Researcher: The target is a bacterial DUF3168 domain-containing protein, with the sequence: MSIESELLAVLQARCPNVYPTIGPHGAPLPRIVFQHVGGRTLRYVENTSNLRNVLMHVAVWADDPAVAFALIRQVEDDLCAHPVLQVEPQGEPTAGIADGAEAQNVYGATQIFSIYGPRD

The starting design is a 66-residue minibinder: SLNAWKEALKGDPTEKEAQVFLKYPRKNVRKYKGEDKEEYEQYLQLLNQVIDKMKELGYEVPPDDQ

The two are predicted to dock like this:
């Protein structure tokens, strides 16, 4: 199991519309988009050959902003209680900005998570 | 949904969160005015609840920029 597969499982338990990096145009709401945006190298840390760190940007989009913020907080709770992943939120959820024709009907909540987990 | 809004307003939203919360009922009040009285009145009530919460927390309530 990899960090990405465990993260996907957590997200899909809360939302059926989960996409890496970019969702399809017109994807249903609510939807979640996750993106690998960084991470710490562990090359110089002993006994970390099977360990990896990633920074994940998670964006929840909904037609109701209270739904978007509730959902990202549920995701945070699930990730922080995960039996395998070691998760540290990198701040509070904040407003996401929708682009294009959807901007007036779509509300976003975003958060970055630092995640340690298996390389597999 | 109604439960998500009850929980959102029961807590203490951040100012950024509250600004996003404010936009939603404002849009829906405009959308349903003269179109659906029941929906209009429900969103007007929600709008007033959000404004009241923002004033309670000391946040600025910007004008509605249609």
């Amino acid at each position: 199991m990899s960090i990405e597969s465990e993260l996907l499982a957590v997200l899909q338990a809360r939302c059926p519309n989960v996409y890496p990096t970019i969702g399809p145009h017109g994807a249903p709401l609510p939807r979640i988009v996750f993106q690998h945006v960084g991470g710490r190298t562990l090359r110089y840390v002993e006994n970390t050959s099977n360990l990896r760190n990633v920074l994940m940007h998670v964006a929840v989009w909904a037609d109701d902003p209270a739904v978007a913020f509730a959902l990202i907080r549920q995701v945070e709770d699930d990730l922080c209680a995960h039996p395998v992943l070691q998760v540290e939120p990198q701040g509070e959820p904040t407003a996401g900005i929708a682009d294009g024709a959807e901007a007036q009907n779509v509300y976003g909540a975003t958060q970055i998570f630092s995640i340690y987990g298996p390389r597999d | 949904s109604l439960n998500a809004w009850k929980e959102a307003l029961k807590g203490d939203p951040t100012e950024k969160e509250a600004q996003v919360f404010l936009k939603y009922p404002r849009k829906n009040v405009r959308k349903y005015k003269g179109e659906d009285k029941e929906e209009y009145e429900q969103y007007l009530q929600l709008l007033n609840q959000v404004i009241d919460k923002m004033k309670e927390l000391g946040y600025e309530v910007p004008p509605d920029d249609q």

How does it sit?

Modeller: All structures and binding effects here are computed, with no experimental measurements behind them. Two binder helices meet the target around Asp64 and the helix running on from Pro65. From the first, Ala4 and Trp5 cover the target's Ala66. From the second, Val20, Phe21 and Tyr24 surround the target's Pro65, flanked by the charged Glu17 and Lys27. Each trial mutates the binder and is compared with the baseline, the best design so far.

Researcher: Val20 rests on target Pro65, while the binder's loop residue Asp65 has no steady contact. Would p.Val20Ile + p.Asp65Asn disrupt binding?

Modeller: Yes, severe disruption is predicted, with no reliable pose. Isoleucine adds just one carbon and asparagine removes a charge away from the interface, so the contacts offer no clear explanation.

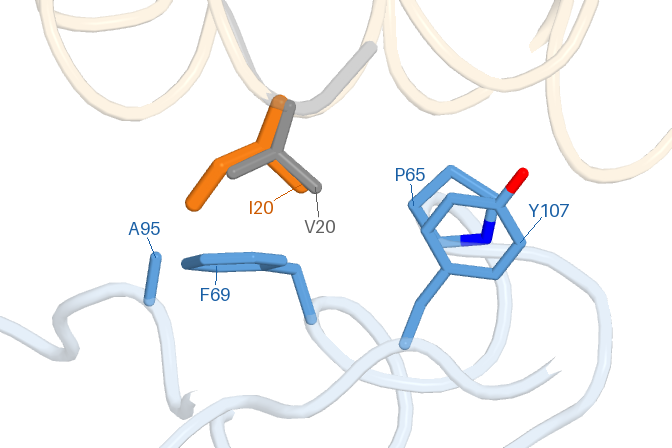
Close-up of p.Val20Ile with target Pro65, Phe69, Ala95 and Tyr107, showing the old side chain in gray, the new in orange and target residues in blue. The close-ups each come from a single predicted structure, whose polar contacts are dashed; some don't hold up in repeat predictions, and the text doesn't count them.

Researcher: Beside Val20, Phe21 lies against target Pro65 and Ala66. Is p.Val20Ile + p.Phe21Leu a stronger binder than the baseline?

Modeller: No, it is predicted to be far weaker, and finds no convincing placement. Both side chains stay hydrophobic, but their new shapes may fit poorly in this design.

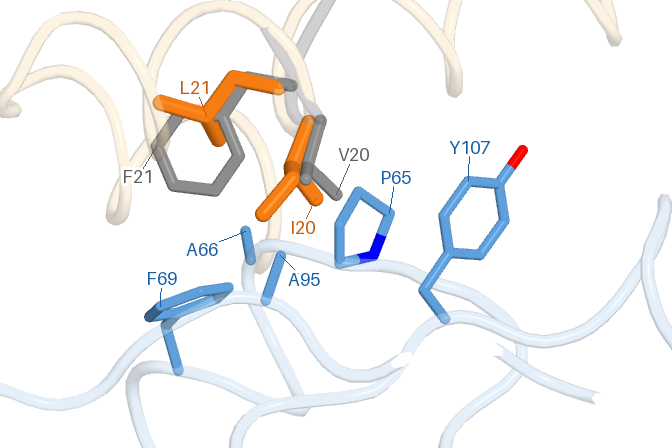
p.Val20Ile + p.Phe21Leu with target Pro65, Ala66 and Phe69.

Researcher: Trp5 hydrogen-bonds to target Asp64 and covers Pro65 and Ala66, as Phe21 also does. Is p.Trp5Phe + p.Phe21Tyr worth it?

Modeller: Probably not; predicted binding falls steeply and the pose becomes uncertain. Phenylalanine lacks tryptophan's hydrogen-bond donor, and tyrosine brings a hydroxyl to a nonpolar patch. Either could be costly.

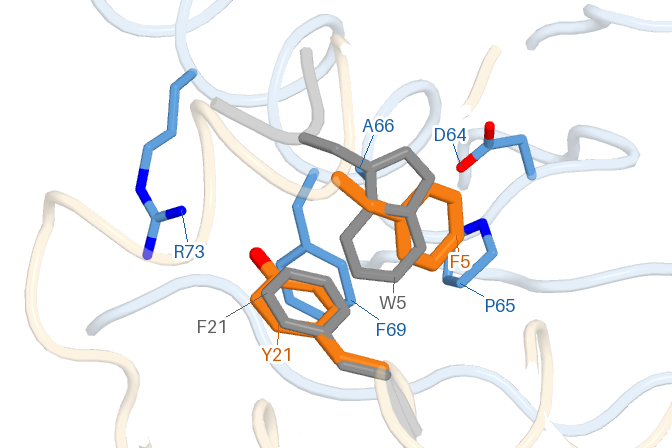
p.Trp5Phe + p.Phe21Tyr with target Asp64, Pro65 and Ala66.

Researcher: Take Val20, on target Pro65, with Gly34, a loop residue clear of the target. How does p.Val20Ile + p.Gly34Asp alter recognition?

Modeller: Predicted recognition worsens greatly, leaving no dependable pose. Replacing glycine could strain the loop. Isoleucine recurs in these losses, but always alongside another mutation.

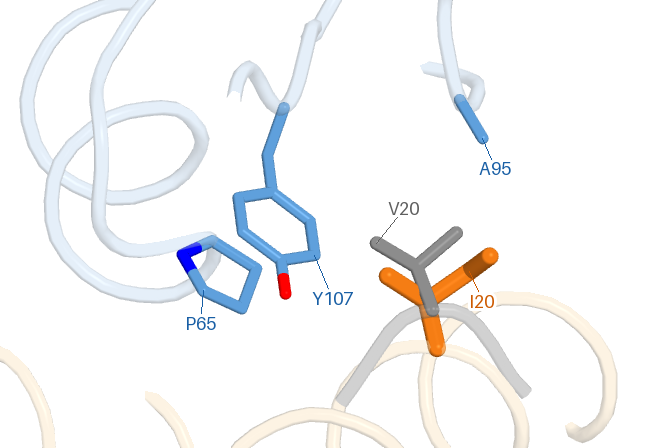
p.Val20Ile with target Pro65, Ala95 and Tyr107.

Researcher: Glu17 touches target Phe69 and forms a salt bridge with Arg73. Tyr24 leans on target Asp64, Pro65 and Tyr107. Would p.Glu17Trp + p.Tyr24Gln disrupt binding?

Modeller: Yes, badly, in the prediction, and no clear complex emerges. Tryptophan may be too bulky, and glutamine gives up a flat ring well suited to lying against proline.

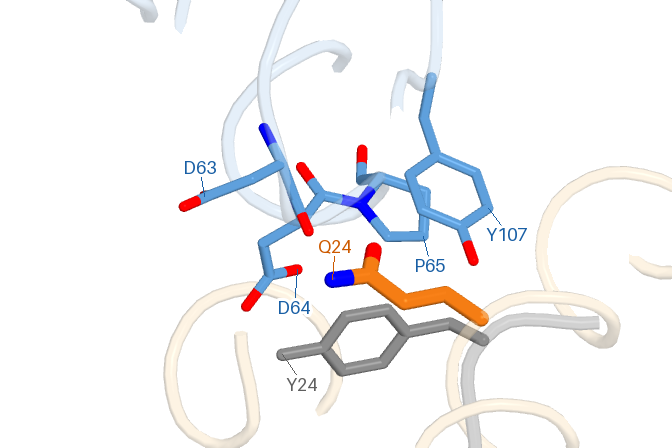
p.Tyr24Gln with target Asp64, Pro65 and Tyr107.

Researcher: Lys16 only grazes target Thr94, next to Glu17 and its salt bridge. Is p.Lys16Met + p.Glu17Gln stronger than the baseline?

Modeller: No, predicted binding is about equivalent, so the baseline stays. Met16 brushes target Thr94 and Ala95, while Gln17 lies against Phe69 and Ala95 without the salt bridge. Val20 gains target Tyr107 and Phe21 loses Ala66. The bridge seems dispensable, or the new packing offsets its loss.

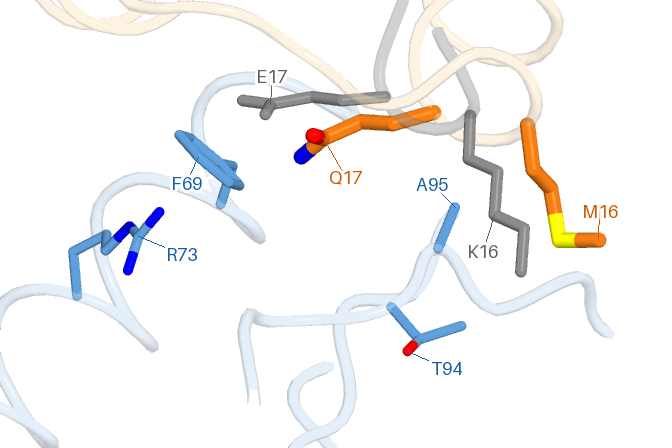
p.Lys16Met + p.Glu17Gln with target Phe69, Arg73, Thr94 and Ala95.

Researcher: Ala8 just reaches target Ala66. Lys27 hydrogen-bonds to target Asn105 and the backbone of Gln104. Is p.Ala8Lys + p.Lys27Arg worth trying?

Modeller: Probably not; a large drop in binding is expected, with no settled pose. Lys8 would bring a long, charged chain to a nonpolar spot, and arginine's broad tip may not reproduce lysine's bonds.

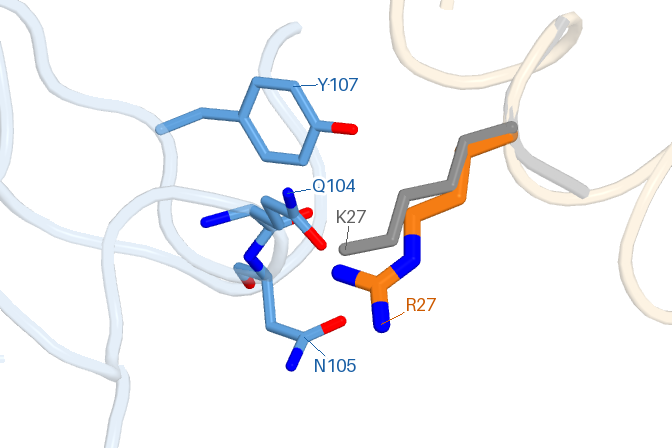
p.Lys27Arg with target Gln104, Asn105 and Tyr107.

Researcher: Lys23 makes no lasting contact, whereas Lys27 has those bonds to target Gln104 and Asn105. What does p.Lys23Ile + p.Lys27Phe do to recognition?

Modeller: It is predicted to worsen sharply, and the binder cannot be placed reliably. Phenylalanine cannot make those hydrogen bonds, and two new hydrophobic side chains may also unsettle the binder's surface.

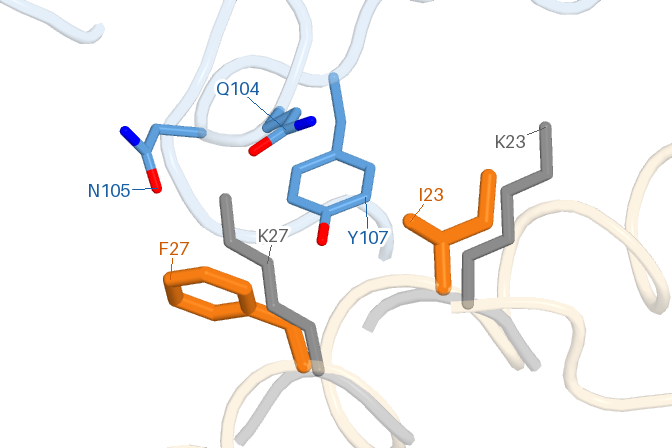
p.Lys23Ile + p.Lys27Phe with target Gln104, Asn105 and Tyr107.

Researcher: The rings of Phe21 and Tyr24 both touch target Pro65. Would p.Phe21Arg + p.Tyr24Arg disrupt binding?

Modeller: Yes, the predicted loss is large, with no credible pose. Although the target's Asp64 is nearby, its charge probably cannot repay the cost of replacing nonpolar packing with two arginines.

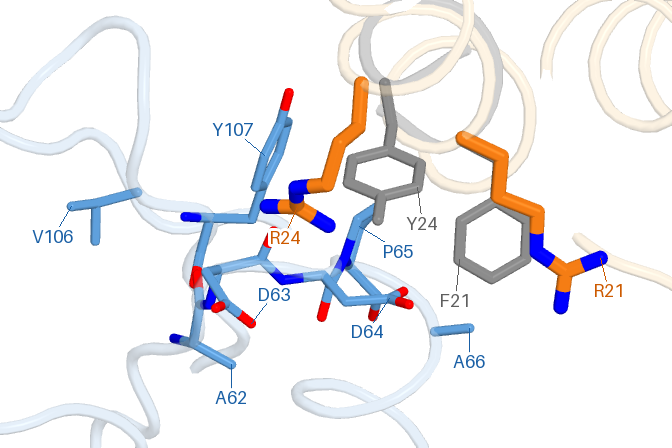
p.Phe21Arg + p.Tyr24Arg with target Asp64, Pro65, Ala66 and Tyr107.

Researcher: Phe21 covers target Pro65 and Ala66, and Lys27 bonds to target Gln104 and Asn105. Does p.Phe21Ser + p.Lys27Met bind more strongly than the baseline?

Modeller: No, far more weakly by prediction, and its position is unresolved. Serine probably leaves a gap, while methionine keeps roughly lysine's length but lacks its bonding amine.

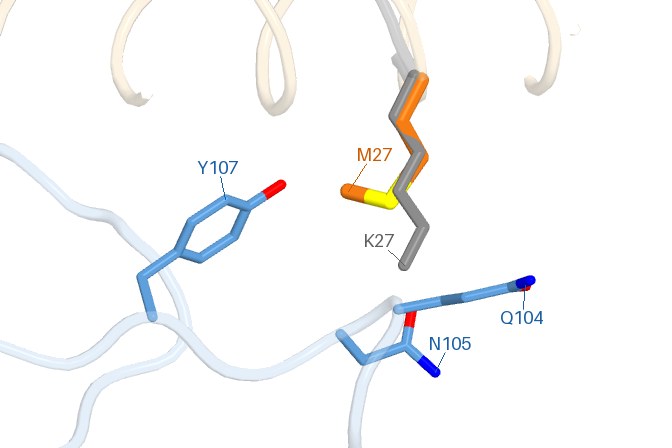
p.Lys27Met with target Gln104, Asn105 and Tyr107.

Researcher: Lys16 skims target Thr94, and Tyr24 spans target Asp64, Pro65 and Tyr107. Is p.Lys16Gln + p.Tyr24Arg worthwhile?

Modeller: Probably not; computed binding falls a long way and no trustworthy pose remains. Position 16 has accepted methionine, so losing the tyrosine ring is the likelier cause.

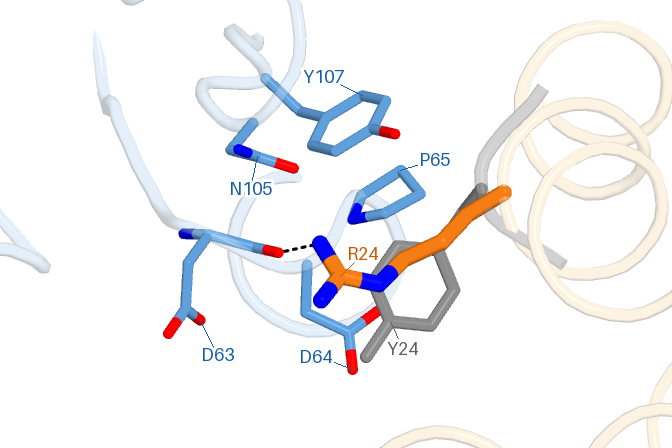
p.Tyr24Arg with target Asp64, Pro65 and Tyr107.

Researcher: Ala8 has only slight contact with target Ala66, and the loop residue Asp12 has no steady partner. How does p.Ala8Val + p.Asp12Pro alter recognition?

Modeller: Predicted recognition improves greatly, and this becomes the baseline. Val8 nestles against target Ala66, Phe69 and Ala70, and Pro12 brushes Arg73. Glu7 gains a hydrogen bond to target Gln74, although Glu17 now sits near the like-charged Glu92 and Phe21 loses Ala66. Valine plausibly fills space that alanine left empty, and proline may stiffen the loop. Their shares cannot be separated.

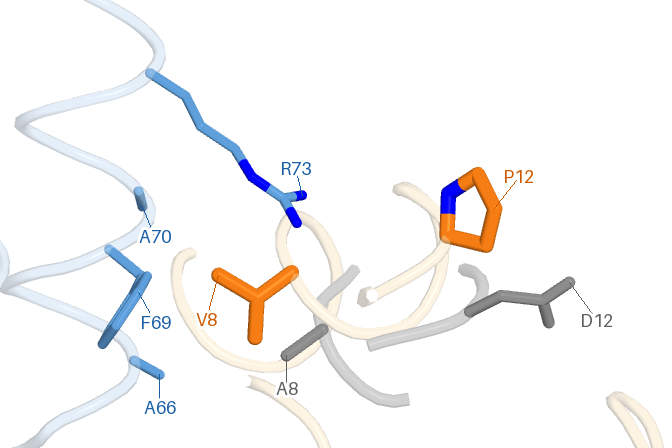
p.Ala8Val + p.Asp12Pro with target Ala66, Phe69, Ala70 and Arg73.

Researcher: In this baseline, Gly11 grazes target Arg73, and Lys27 hydrogen-bonds to target Tyr107 and the Gln104 backbone. Would p.Gly11Gln + p.Lys27Tyr disrupt binding?

Modeller: Yes, heavily, according to the prediction. The binder shifts: Gln11 meets target Glu92, and Tyr27 rests on Gln104 and Asn105 without lysine's bonds. Glu17 gains target Thr94 and Ala95, but Ala4 loses Ala66 and Val67, and Trp5 loses its packing on Asp64. The larger side chains may lever the first helix out of place.

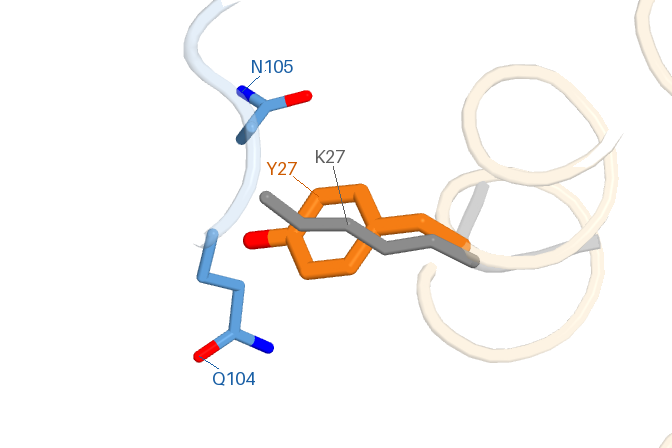
p.Lys27Tyr with target Gln104 and Asn105.

Researcher: Glu17 touches target Phe69 and pairs with Arg73, close to Glu92. Phe21 now lies on target Pro65 and Phe69. Is p.Glu17Ala + p.Phe21Asn stronger than the baseline?

Modeller: No, it is modelled as much weaker, with no firm pose. Any relief of charge repulsion is probably outweighed by shrinking both side chains and putting a polar amide on the hydrophobic patch.

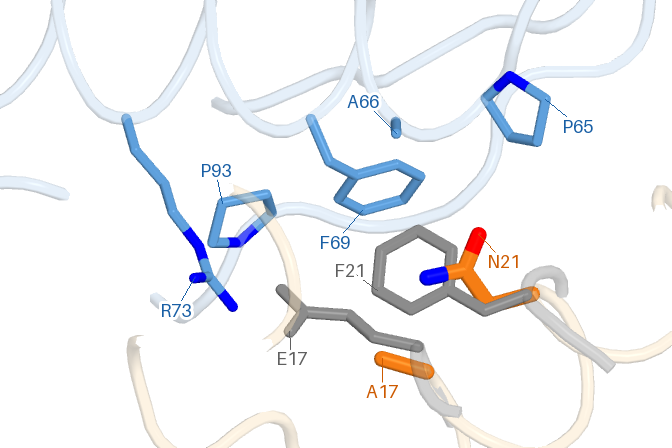
p.Glu17Ala + p.Phe21Asn with target Pro65, Phe69 and Arg73.

Researcher: Ala4 sits against target Ala66 and Val67, and Tyr24 against target Asp64, Pro65 and Tyr107. Is p.Ala4Val + p.Tyr24Asn worth it?

Modeller: Probably not; binding is predicted to fall substantially. The binder moves elsewhere, with Val4 on target Asn50, Leu51 and Pro118, and Asn24 hydrogen-bonding to Pro83 and Gln86. Crowding at position 4 or loss of the ring could have undone the original fit.

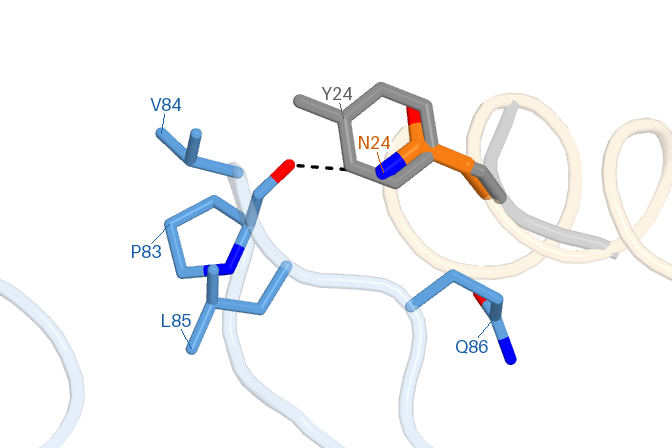
p.Tyr24Asn with target Pro83, Val84, Leu85 and Gln86.

Researcher: Val8 contacts target Ala66, Phe69 and Ala70, while Lys27 bonds to target Gln104 and Tyr107. How does p.Val8Ile + p.Lys27Met change recognition?

Modeller: It deteriorates markedly in the prediction, with no well-defined pose. Isoleucine might overfill the space, but every lysine replacement at 27 has accompanied a loss, so the missing bonds could be enough.

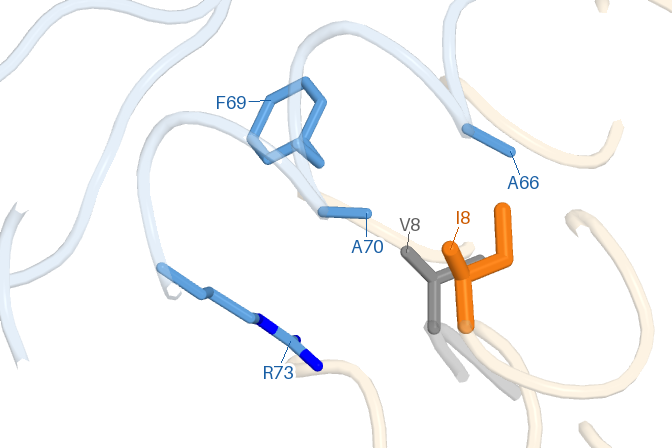
p.Val8Ile with target Ala66, Phe69 and Ala70.

Researcher: Val20 now only brushes target Pro65, Phe69 and Ala95, with Phe21 on Pro65 and Phe69. Would p.Val20Ile + p.Phe21Leu disrupt binding in this baseline?

Modeller: No, it enhances predicted binding and becomes the new baseline. Ile20 packs against target Pro65, Phe69, Ala95, Gly96 and Tyr107. Leu21 holds Pro65 and Phe69 and regains Ala66, and Glu17 is no longer close to target Glu92. The same pair fared very badly in the starting design. Perhaps Val8 and Pro12 seat the binder so that these shapes fit.

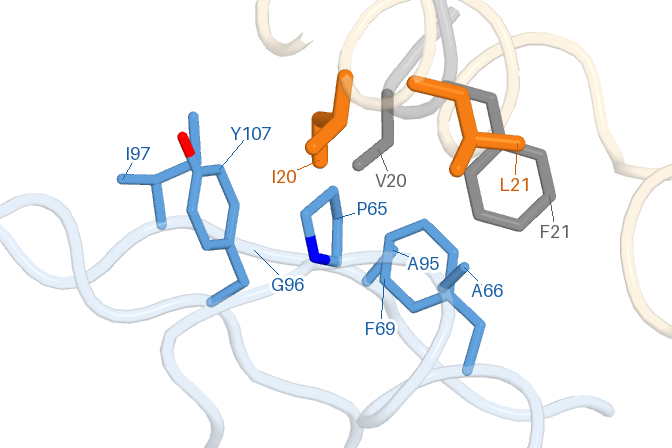
p.Val20Ile + p.Phe21Leu with target Pro65, Ala66, Phe69, Ala95, Gly96 and Tyr107.

Researcher: Lys16 now hydrogen-bonds to the backbone of target Ala95, and Asn28 has no consistent contact. Is p.Lys16Arg + p.Asn28Gln stronger than the baseline?

Modeller: No, the two are predicted to be about equal, and the baseline stays. Arg16 keeps the bond and adds packing on target Ala95, Gln28 remains unengaged, and Lys27 loses its bond to target Tyr107. These small changes may cancel.

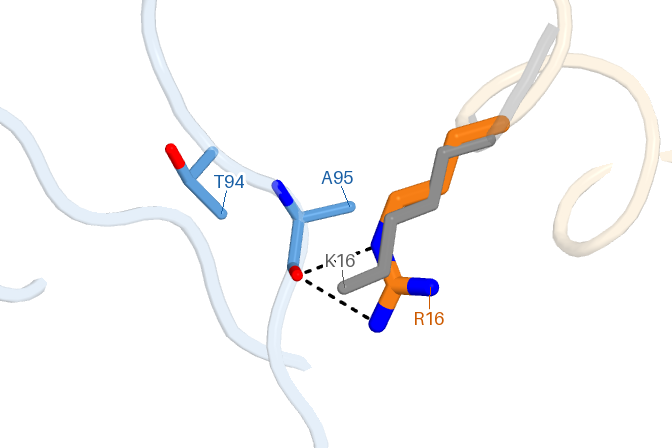
p.Lys16Arg with target Thr94 and Ala95.

Researcher: Val8 sits on target Ala66, Phe69 and Ala70, and Leu21 on target Pro65, Ala66 and Phe69. Is p.Val8Ala + p.Leu21Phe worth making?

Modeller: Probably not; predicted binding drops steeply. The binder takes a different pose, with both Ala8 and Phe21 against target Leu51. Pro12 and Ile20 are still present, so they evidently cannot hold the original site without Val8, Leu21 or both.

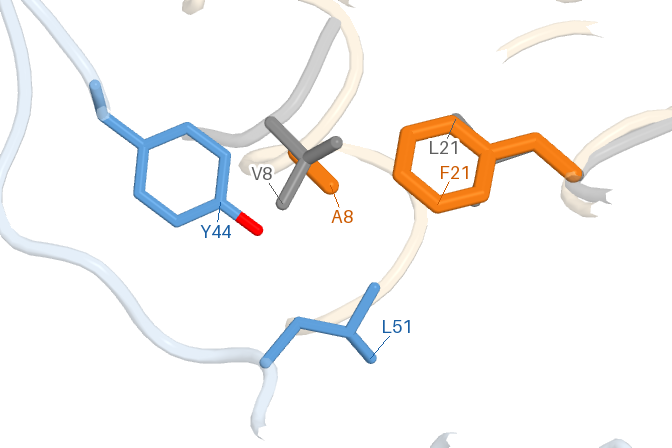
p.Val8Ala + p.Leu21Phe with target Tyr44 and Leu51.

Researcher: Which design comes out best overall?

Modeller: The one carrying p.Ala8Val + p.Asp12Pro + p.Val20Ile + p.Phe21Leu. It is predicted to bind far better than the start, with a confidently modelled interface. Its sequence is: SLNAWKEVLKGPPTEKEAQILLKYPRKNVRKYKGEDKEEYEQYLQLLNQVIDKMKELGYEVPPDDQ

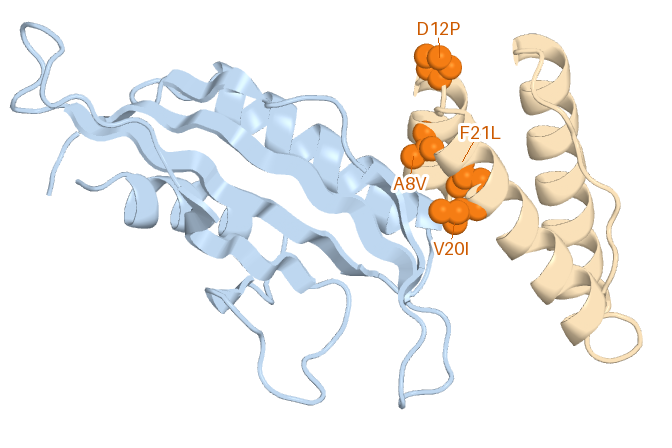
The final complex, with the target pale blue, the binder pale orange and side chains that differ from the start as orange spheres.

Researcher: So what does this target want from a binder?

Modeller: The predictions favor close hydrophobic cover of the target's Pro65, Ala66, Phe69 and Ala70. In the binder, that means a small Ala4, a compact Val8, and branched Ile20 and Leu21, with Ile20 reaching target Ala95 and Gly96. Those last two mutations help only in the design that already has Val8 and the loop proline at 12. Aromatic rings are favored at the edge, where Trp5 hydrogen-bonds to target Asp64 and Tyr24 lies across Pro65 and Tyr107.

Around this core, the best design has polar links from Glu7 to target Gln74, Lys16 to the Ala95 backbone, Lys27 to Tyr107, and both Glu17 and the Pro12 backbone to Arg73. Position 16 looks tolerant, and 17 can accept glutamine.

The predictions argue against polar or charged residues at 21, a long charged one at 8, and replacing Trp5, Tyr24 or Lys27. Because the mutations come in pairs, these preferences remain inferences about individual positions.